A phenylalanine on a loop of the target, a bacterial aldo/keto reductase family protein, marks the site addressed here. It lies between a strand bearing leucine and isoleucine and a helix with its own hydrophobic face. The binder is a 64-residue minibinder, and each candidate makes one or two swaps in the running best. All structures and binding outcomes described here come from computation, with no experiment behind them.

Target sequence: MVQYPHFTAVQQELSVFWDGPEVLDLCAKDNLASLNRSPLAMGMLTGKFTNGSHLPDTDVRGAGHSWVRFFEIGKPRPEMLARVATIRDLLTSDGRTPAQGALGWLLARSPFTLPIPGFKSEAQVRDNLGALQFGPLSQHVVQEIEELLVESDTMLP

Starting binder: NEKEKEEEIIAILFVEFFKKRFDRIKKNFKSPEQIKRFRKAFFSALKYYLEENGLPTDFLFFFF

That loop residue is target Phe119, initially touched by binder Ile10, Phe14, Asn53 and Leu55. The binder's first helix supplies most of the interface, while its second helix and the connecting loop reach target Thr8, Asn31 and Ala33.

## Candidate 1: positions 14 and 28

Phe14Val/Asn28His, both in the first helix, is predicted to bind more tightly than the start. The smaller Val14 keeps target Phe119 and adds target Val125, and binder Phe17 and Phe18 now reach Phe119 too, perhaps because a bulky ring is out of their way. His28 trades a hydrogen bond to the backbone of target Pro111 for packing, and stays against target Phe112. Both swaps are carried forward, their separate effects unknown.

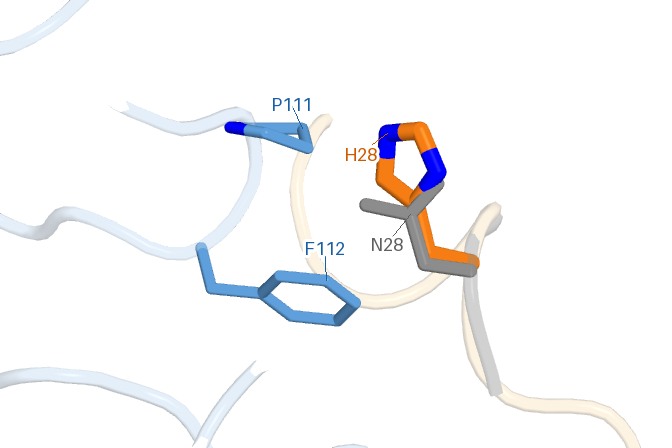
Asn28His beside target Pro111 and Phe112, with the old side chain gray, the new one orange and target residues blue. Only one of the repeated predictions is pictured each time, with dashes for its possible hydrogen bonds; the discussion ignores those that don't recur across predictions.

## Candidate 2: positions 13 and 18

Leu13Tyr/Phe18Leu scores far below the running best. In the first helix, Tyr13 loses target Arg126, while Leu18 keeps target Leu114 but lets go of Ile116 and Phe119. Leucine may be too short to span strand and loop as the ring does, though either swap could be responsible.

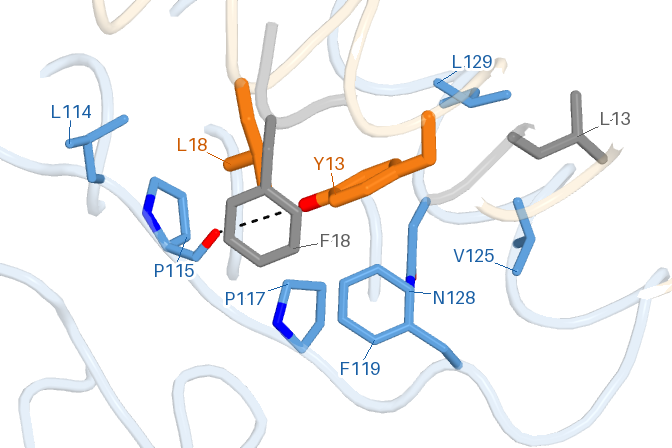
Leu13Tyr/Phe18Leu among target residues including Leu114, Phe119, Val125 and Leu129.

## Candidate 3: positions 6 and 18

Glu6Arg/Phe18Ile is predicted to diminish binding. Binder position 6, early in the first helix, has no lasting contact with the target in either form. Ile18, like leucine, retains only target Leu114, which makes the missing ring the likelier cause.

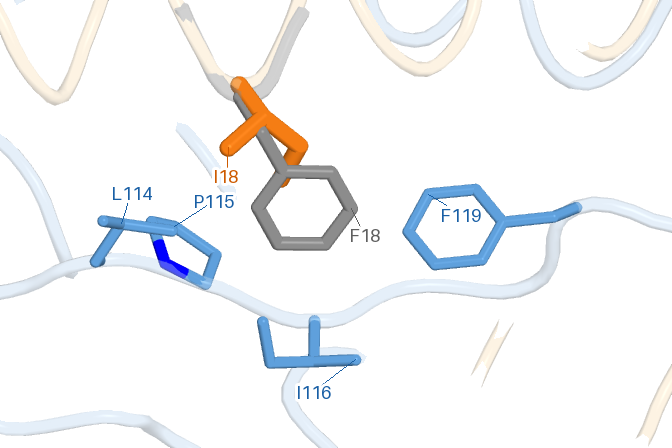
Phe18Ile with target Leu114, Pro115, Ile116 and Phe119.

## Candidate 4: position 34

Gln34Arg, in the second helix, is predicted to boost binding. Glutamine only grazes target Thr8 and Asn31. Arginine rests against Asn31 and hydrogen-bonds to it, as well as to the target backbone at Pro5, Phe7, Asp30 and Asn31. Its long side chain ends in a group rich in donors, which plausibly suits these backbone carbonyls. The swap joins the running best.

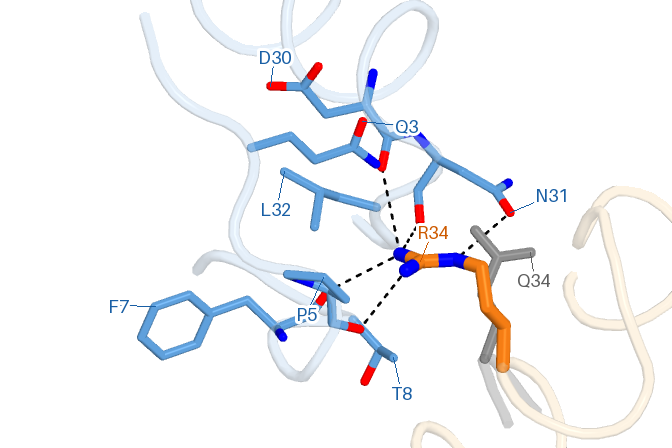
Gln34Arg with target residues including Pro5, Phe7, Asp30 and Asn31.

## Candidate 5: positions 16 and 34

With Glu16Gln/Arg34Gln, the design is predicted to bind more weakly. Gln16, in the first helix, loosens its contact with target Leu129. Restoring Gln34 removes the arginine's hydrogen bonds, and binder Lys30 parts from target Asn31. The reversal agrees with candidate 4, although position 16 may contribute.

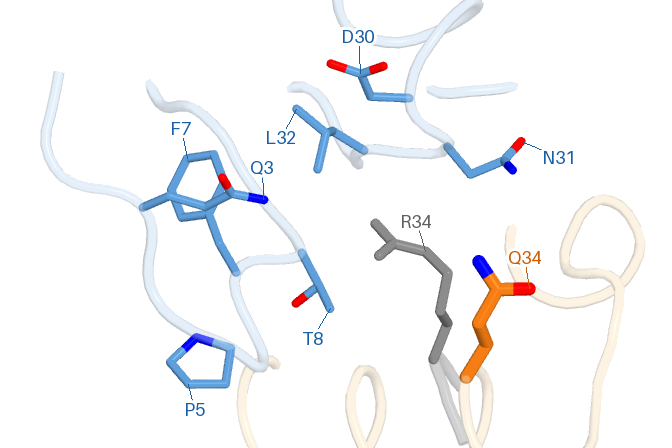
Arg34Gln with target residues including Pro5, Phe7, Asp30 and Asn31.

## Candidate 6: positions 17 and 28

Phe17Ala/His28Phe scores far below the running best. The binder cannot be placed reliably, so there are no new contacts to read. Phe17, midway along the first helix, had nestled among target Pro117, Phe119, Asn128, Leu129 and Leu132, a pocket that alanine would leave largely empty. Replacing His28, beside target Asn31, Pro111 and Phe112, may also matter.

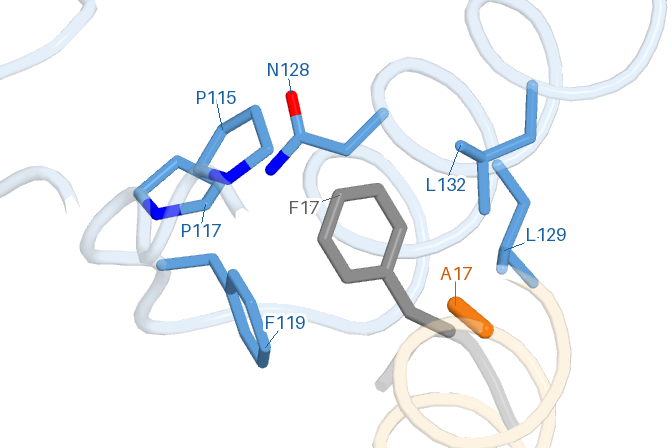
Phe17Ala with target Pro115, Pro117, Phe119, Asn128, Leu129 and Leu132.

## Candidate 7: positions 9 and 17

Ile9Val/Phe17Val is predicted to diminish binding sharply, and again the binder's placement is uncertain. Ile9, in the first helix, had touched only target Glu122. Suspicion therefore falls mainly on binder position 17, where valine is hydrophobic but probably too small for the pocket.

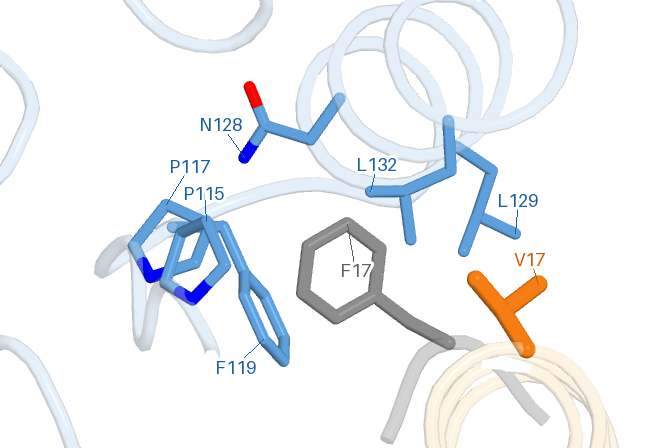
Phe17Val with target Pro115, Pro117, Phe119, Asn128, Leu129 and Leu132.

## Candidate 8: position 17

Phe17Met on its own is predicted to bind much more weakly. Methionine still reaches target Pro117, Asn128, Leu129 and Leu132, but misses Phe119. Elsewhere, binder Glu16 leaves target Leu129 and binder Lys30 leaves target Asn31. This single swap suggests that the pocket needs a flat, rigid ring, which a flexible hydrophobic chain imitates poorly.

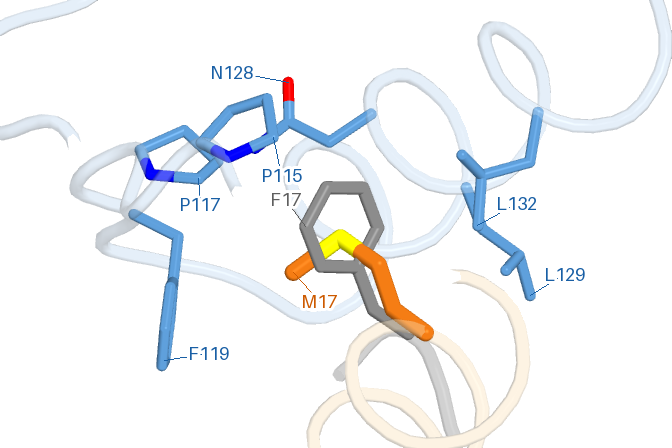
Phe17Met with target Pro115, Pro117, Phe119, Asn128, Leu129 and Leu132.

## Candidate 9: position 34

Arg34Tyr scores below the running best. Tyrosine lies against target Asn31 but makes none of the arginine's hydrogen bonds, and binder His28 and Lys30 lose their backbone bonds to that asparagine. As with glutamine, a polar side chain seems insufficient here without arginine's reach and array of donors.

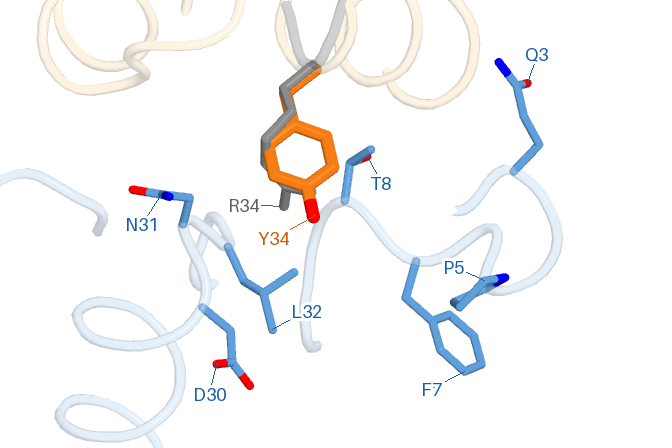
Arg34Tyr with target residues including Pro5, Phe7, Asp30 and Asn31.

## Candidate 10: position 29

Phe29Leu, in the loop between the binder's helices, is predicted to diminish binding. Leucine keeps target Asn31 but loses Thr8. Hydrogen bonds also disappear between binder Lys30 and target Asn31, and between binder Arg34 and target Pro5 and Phe7. The ring may help hold its polar neighbours in position.

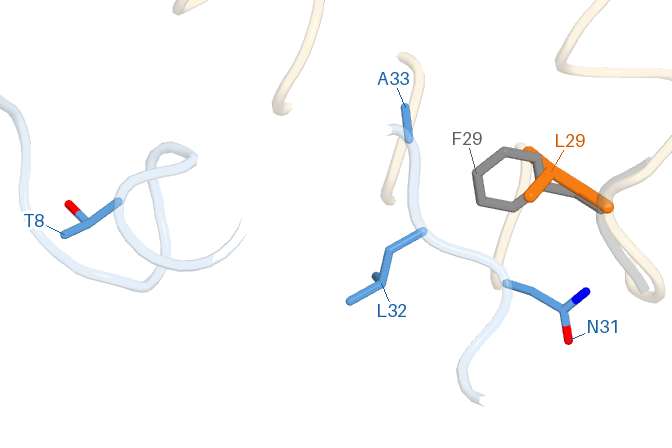
Phe29Leu beside target Thr8, Asn31, Leu32 and Ala33.

## Candidate 11: positions 13 and 21

The Leu13Ile/Arg21Lys candidate is predicted to bind far more weakly. Ile13 keeps the leucine's partners and adds target Glu122, though nearby binder residues shed contacts. Further along the first helix, Lys21 still meets target Leu107 and Leu114 and bonds to the Thr113 backbone, but lacks arginine's bonds to the target's Ser110 backbone and Thr113 side chain. A lone amino group may bridge these acceptors poorly, but the paired swaps leave the cause open.

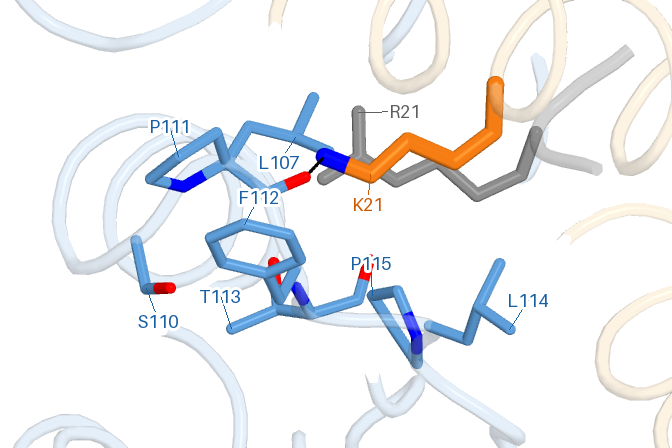
Arg21Lys with target residues including Leu107, Ser110, Thr113 and Leu114.

## Candidate 12: position 42

Phe42Val, in the second helix, scores above the running best. Both side chains touch target Leu114. Binder Phe38 gains a backbone hydrogen bond to target Thr8, while binder Arg21 loses its bond to target Ser110 and binder Lys30 leaves target Asn31. These mixed changes do not clearly explain the gain, although a smaller residue may sit more easily against the strand. Val42 is carried forward.

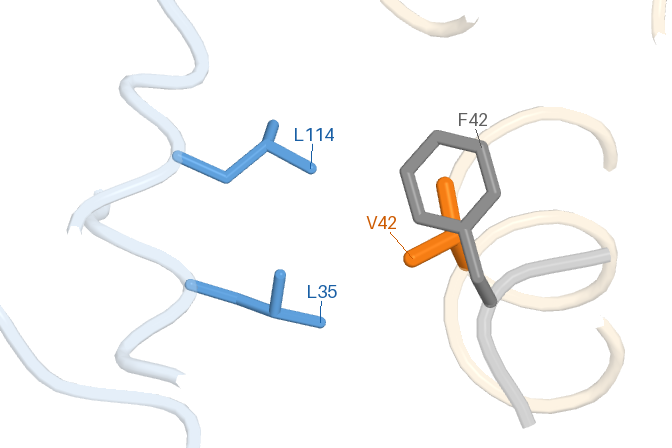
Phe42Val beside target Leu35 and Leu114.

## Candidate 13: position 42

Val42Tyr is predicted to diminish binding greatly. Tyrosine keeps target Leu114 and adds Leu35, but binder Phe18 loses Leu114 and binder Phe38 loses its bond to target Thr8. With both phenylalanine and tyrosine trailing valine, crowding is a reasonable inference: a large ring can add a contact of its own while disturbing others.

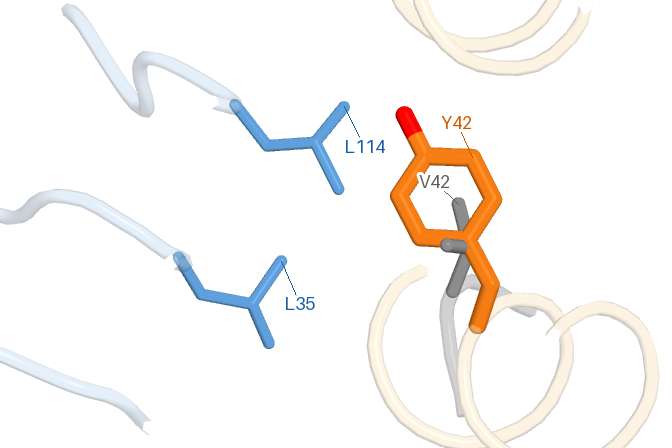
Val42Tyr beside target Leu35 and Leu114.

## Candidate 14: position 16

Glu16Trp leaves predicted binding about the same. Glutamate leans on target Leu129, whereas the much larger tryptophan merely brushes it. That contact appears to count for little, and the running best keeps Glu16.

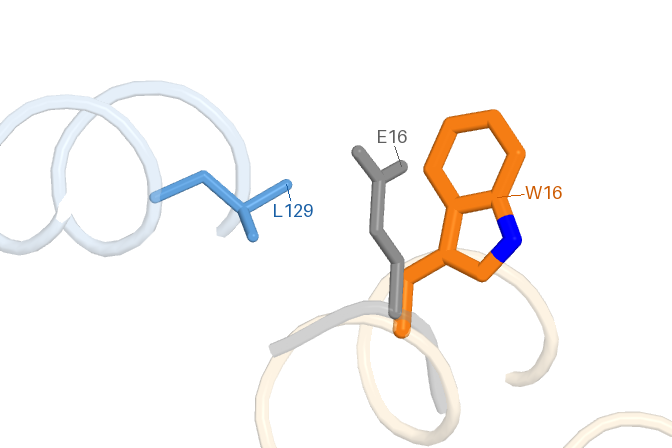
Glu16Trp beside target Leu129.

## Candidate 15: positions 24 and 38

Arg24Gln/Phe38Val is predicted to bind more tightly. In the first helix, Arg24 had no stable partner on the target, but Gln24 hydrogen-bonds to the backbone of target Leu132, which binder Lys20 and Arg21 now touch as well. In the second helix, Val38 only skims target Thr8 and Ala33, giving up the phenylalanine's backbone bond and packing. The gain could reflect the new bond, reduced bulk or both, and the pair enters the running best.

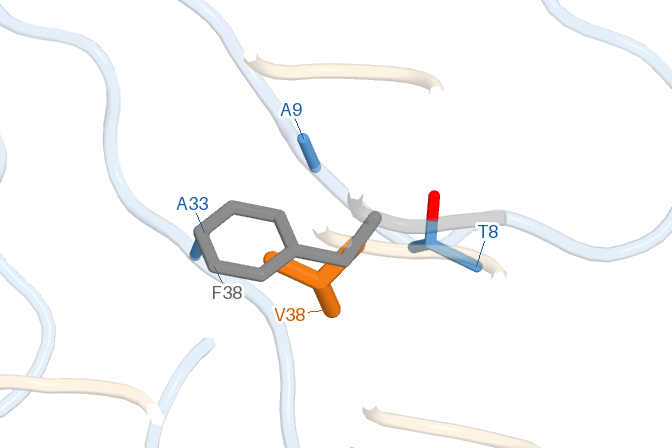
Phe38Val with target Thr8, Ala9 and Ala33.

## Candidate 16: positions 9 and 17

Ile9Thr/Phe17Tyr scores about level with the running best. Thr9 still touches target Glu122. Tyr17 preserves the phenylalanine's contacts and adds packing and a backbone hydrogen bond at target Pro115. This fits a pocket that prefers an aromatic ring, with the new bond perhaps offset by the cost of burying a hydroxyl or by the other swap. Neither is kept.

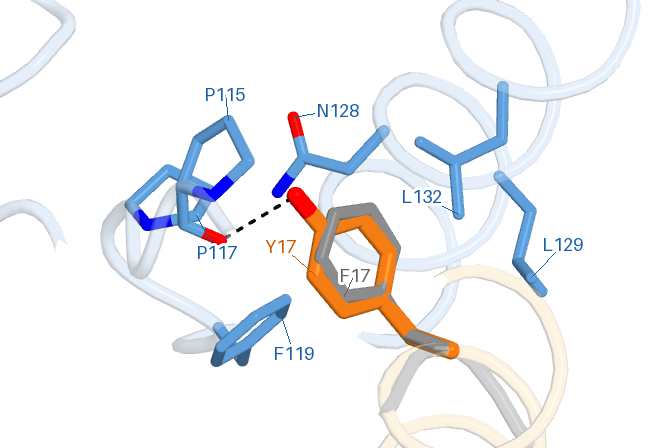
Phe17Tyr with target Pro115, Pro117, Phe119, Asn128, Leu129 and Leu132.

## Candidate 17: position 18

With Phe18Met, the design is predicted to bind more weakly. Methionine holds target Leu114 and Ile116 but, like leucine and isoleucine, misses Phe119. Binder Phe17 also loses that ring, and binder Lys20 and Gln24 release target Leu132. An aromatic side chain seems best able to join strand and loop here.

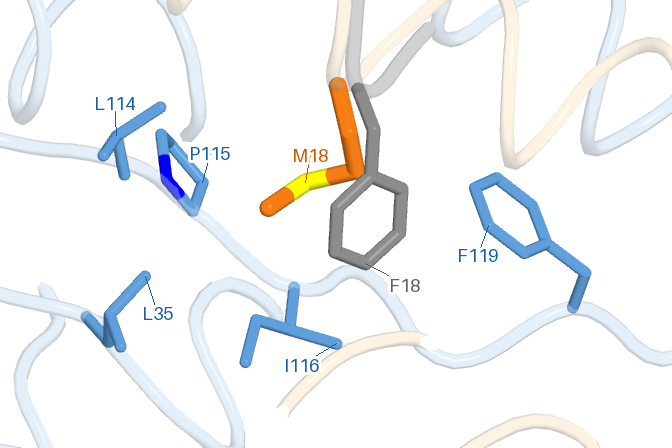
Phe18Met with target Leu35, Leu114, Pro115, Ile116 and Phe119.

## Candidate 18: position 50

Leu50Phe, in the second helix, scores below the running best. Neither side chain makes a persistent contact with the target, yet binder Phe17 and Phe18 both lose target Phe119, and binder Lys20 loses target Leu132. Some contacts form elsewhere, including a hydrogen bond from binder Tyr49 to target Gln11. The effect is presumably indirect, perhaps through altered packing within the binder.

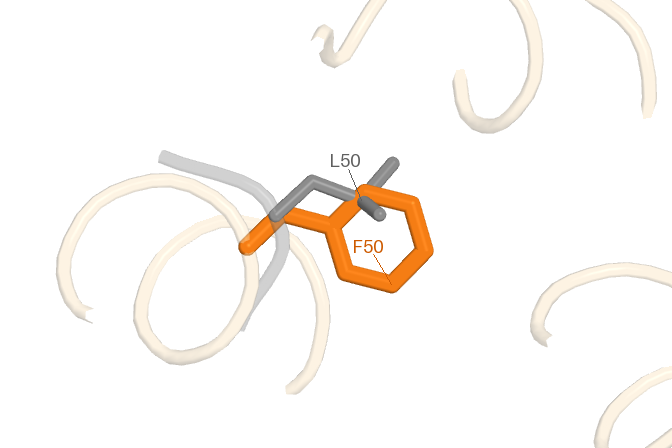
Leu50Phe, with no target residue near enough to be drawn.

## The overall best and what the target wants

The overall best is candidate 15, which carries Phe14Val/Arg24Gln/Asn28His/Gln34Arg/Phe38Val/Phe42Val. It is predicted to bind far more tightly than the start, and its interface is modelled with confidence.

Final binder: NEKEKEEEIIAILVVEFFKKRFDQIKKHFKSPERIKRVRKAVFSALKYYLEENGLPTDFLFFFF

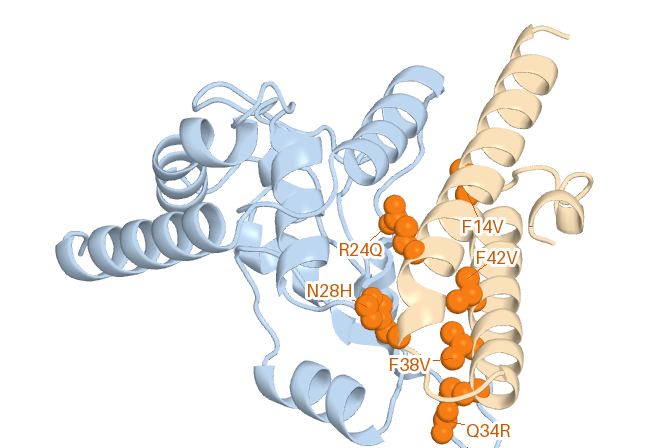
The whole final complex, with the target pale blue, the binder pale orange and side chains that differ from the start as orange spheres.

The predictions favor aromatic rings at binder positions 17 and 18, both in reach of target Phe119. Position 17 takes phenylalanine, or apparently tyrosine, in the pocket lined by target Pro117, Asn128, Leu129 and Leu132. Phenylalanine at 18 covers target Leu114 and Ile116. Binder Leu13 and Arg21 are worth keeping, though they are only ever changed in paired swaps.

Near the target's Phe7 and Asn31 loops, the predictions favor binder Phe29 for packing and Arg34 for hydrogen bonding. The arginine's exact partners vary: in the final model it bonds to the backbone of target Phe7 and rests on Thr8. Binder position 42 does best with a compact valine against target Leu114. Binder Val14 with His28, and Gln24 with Val38, are favored as pairs, while position 16 appears tolerant.

The swaps to avoid, by these predictions, are non-aromatic residues at binder positions 17 and 18, leucine at 29, glutamine or tyrosine at 34, and large rings at 42 or 50. Extra contacts alone are a poor guide, since a swap can gain them while displacing the residues that carry the interface.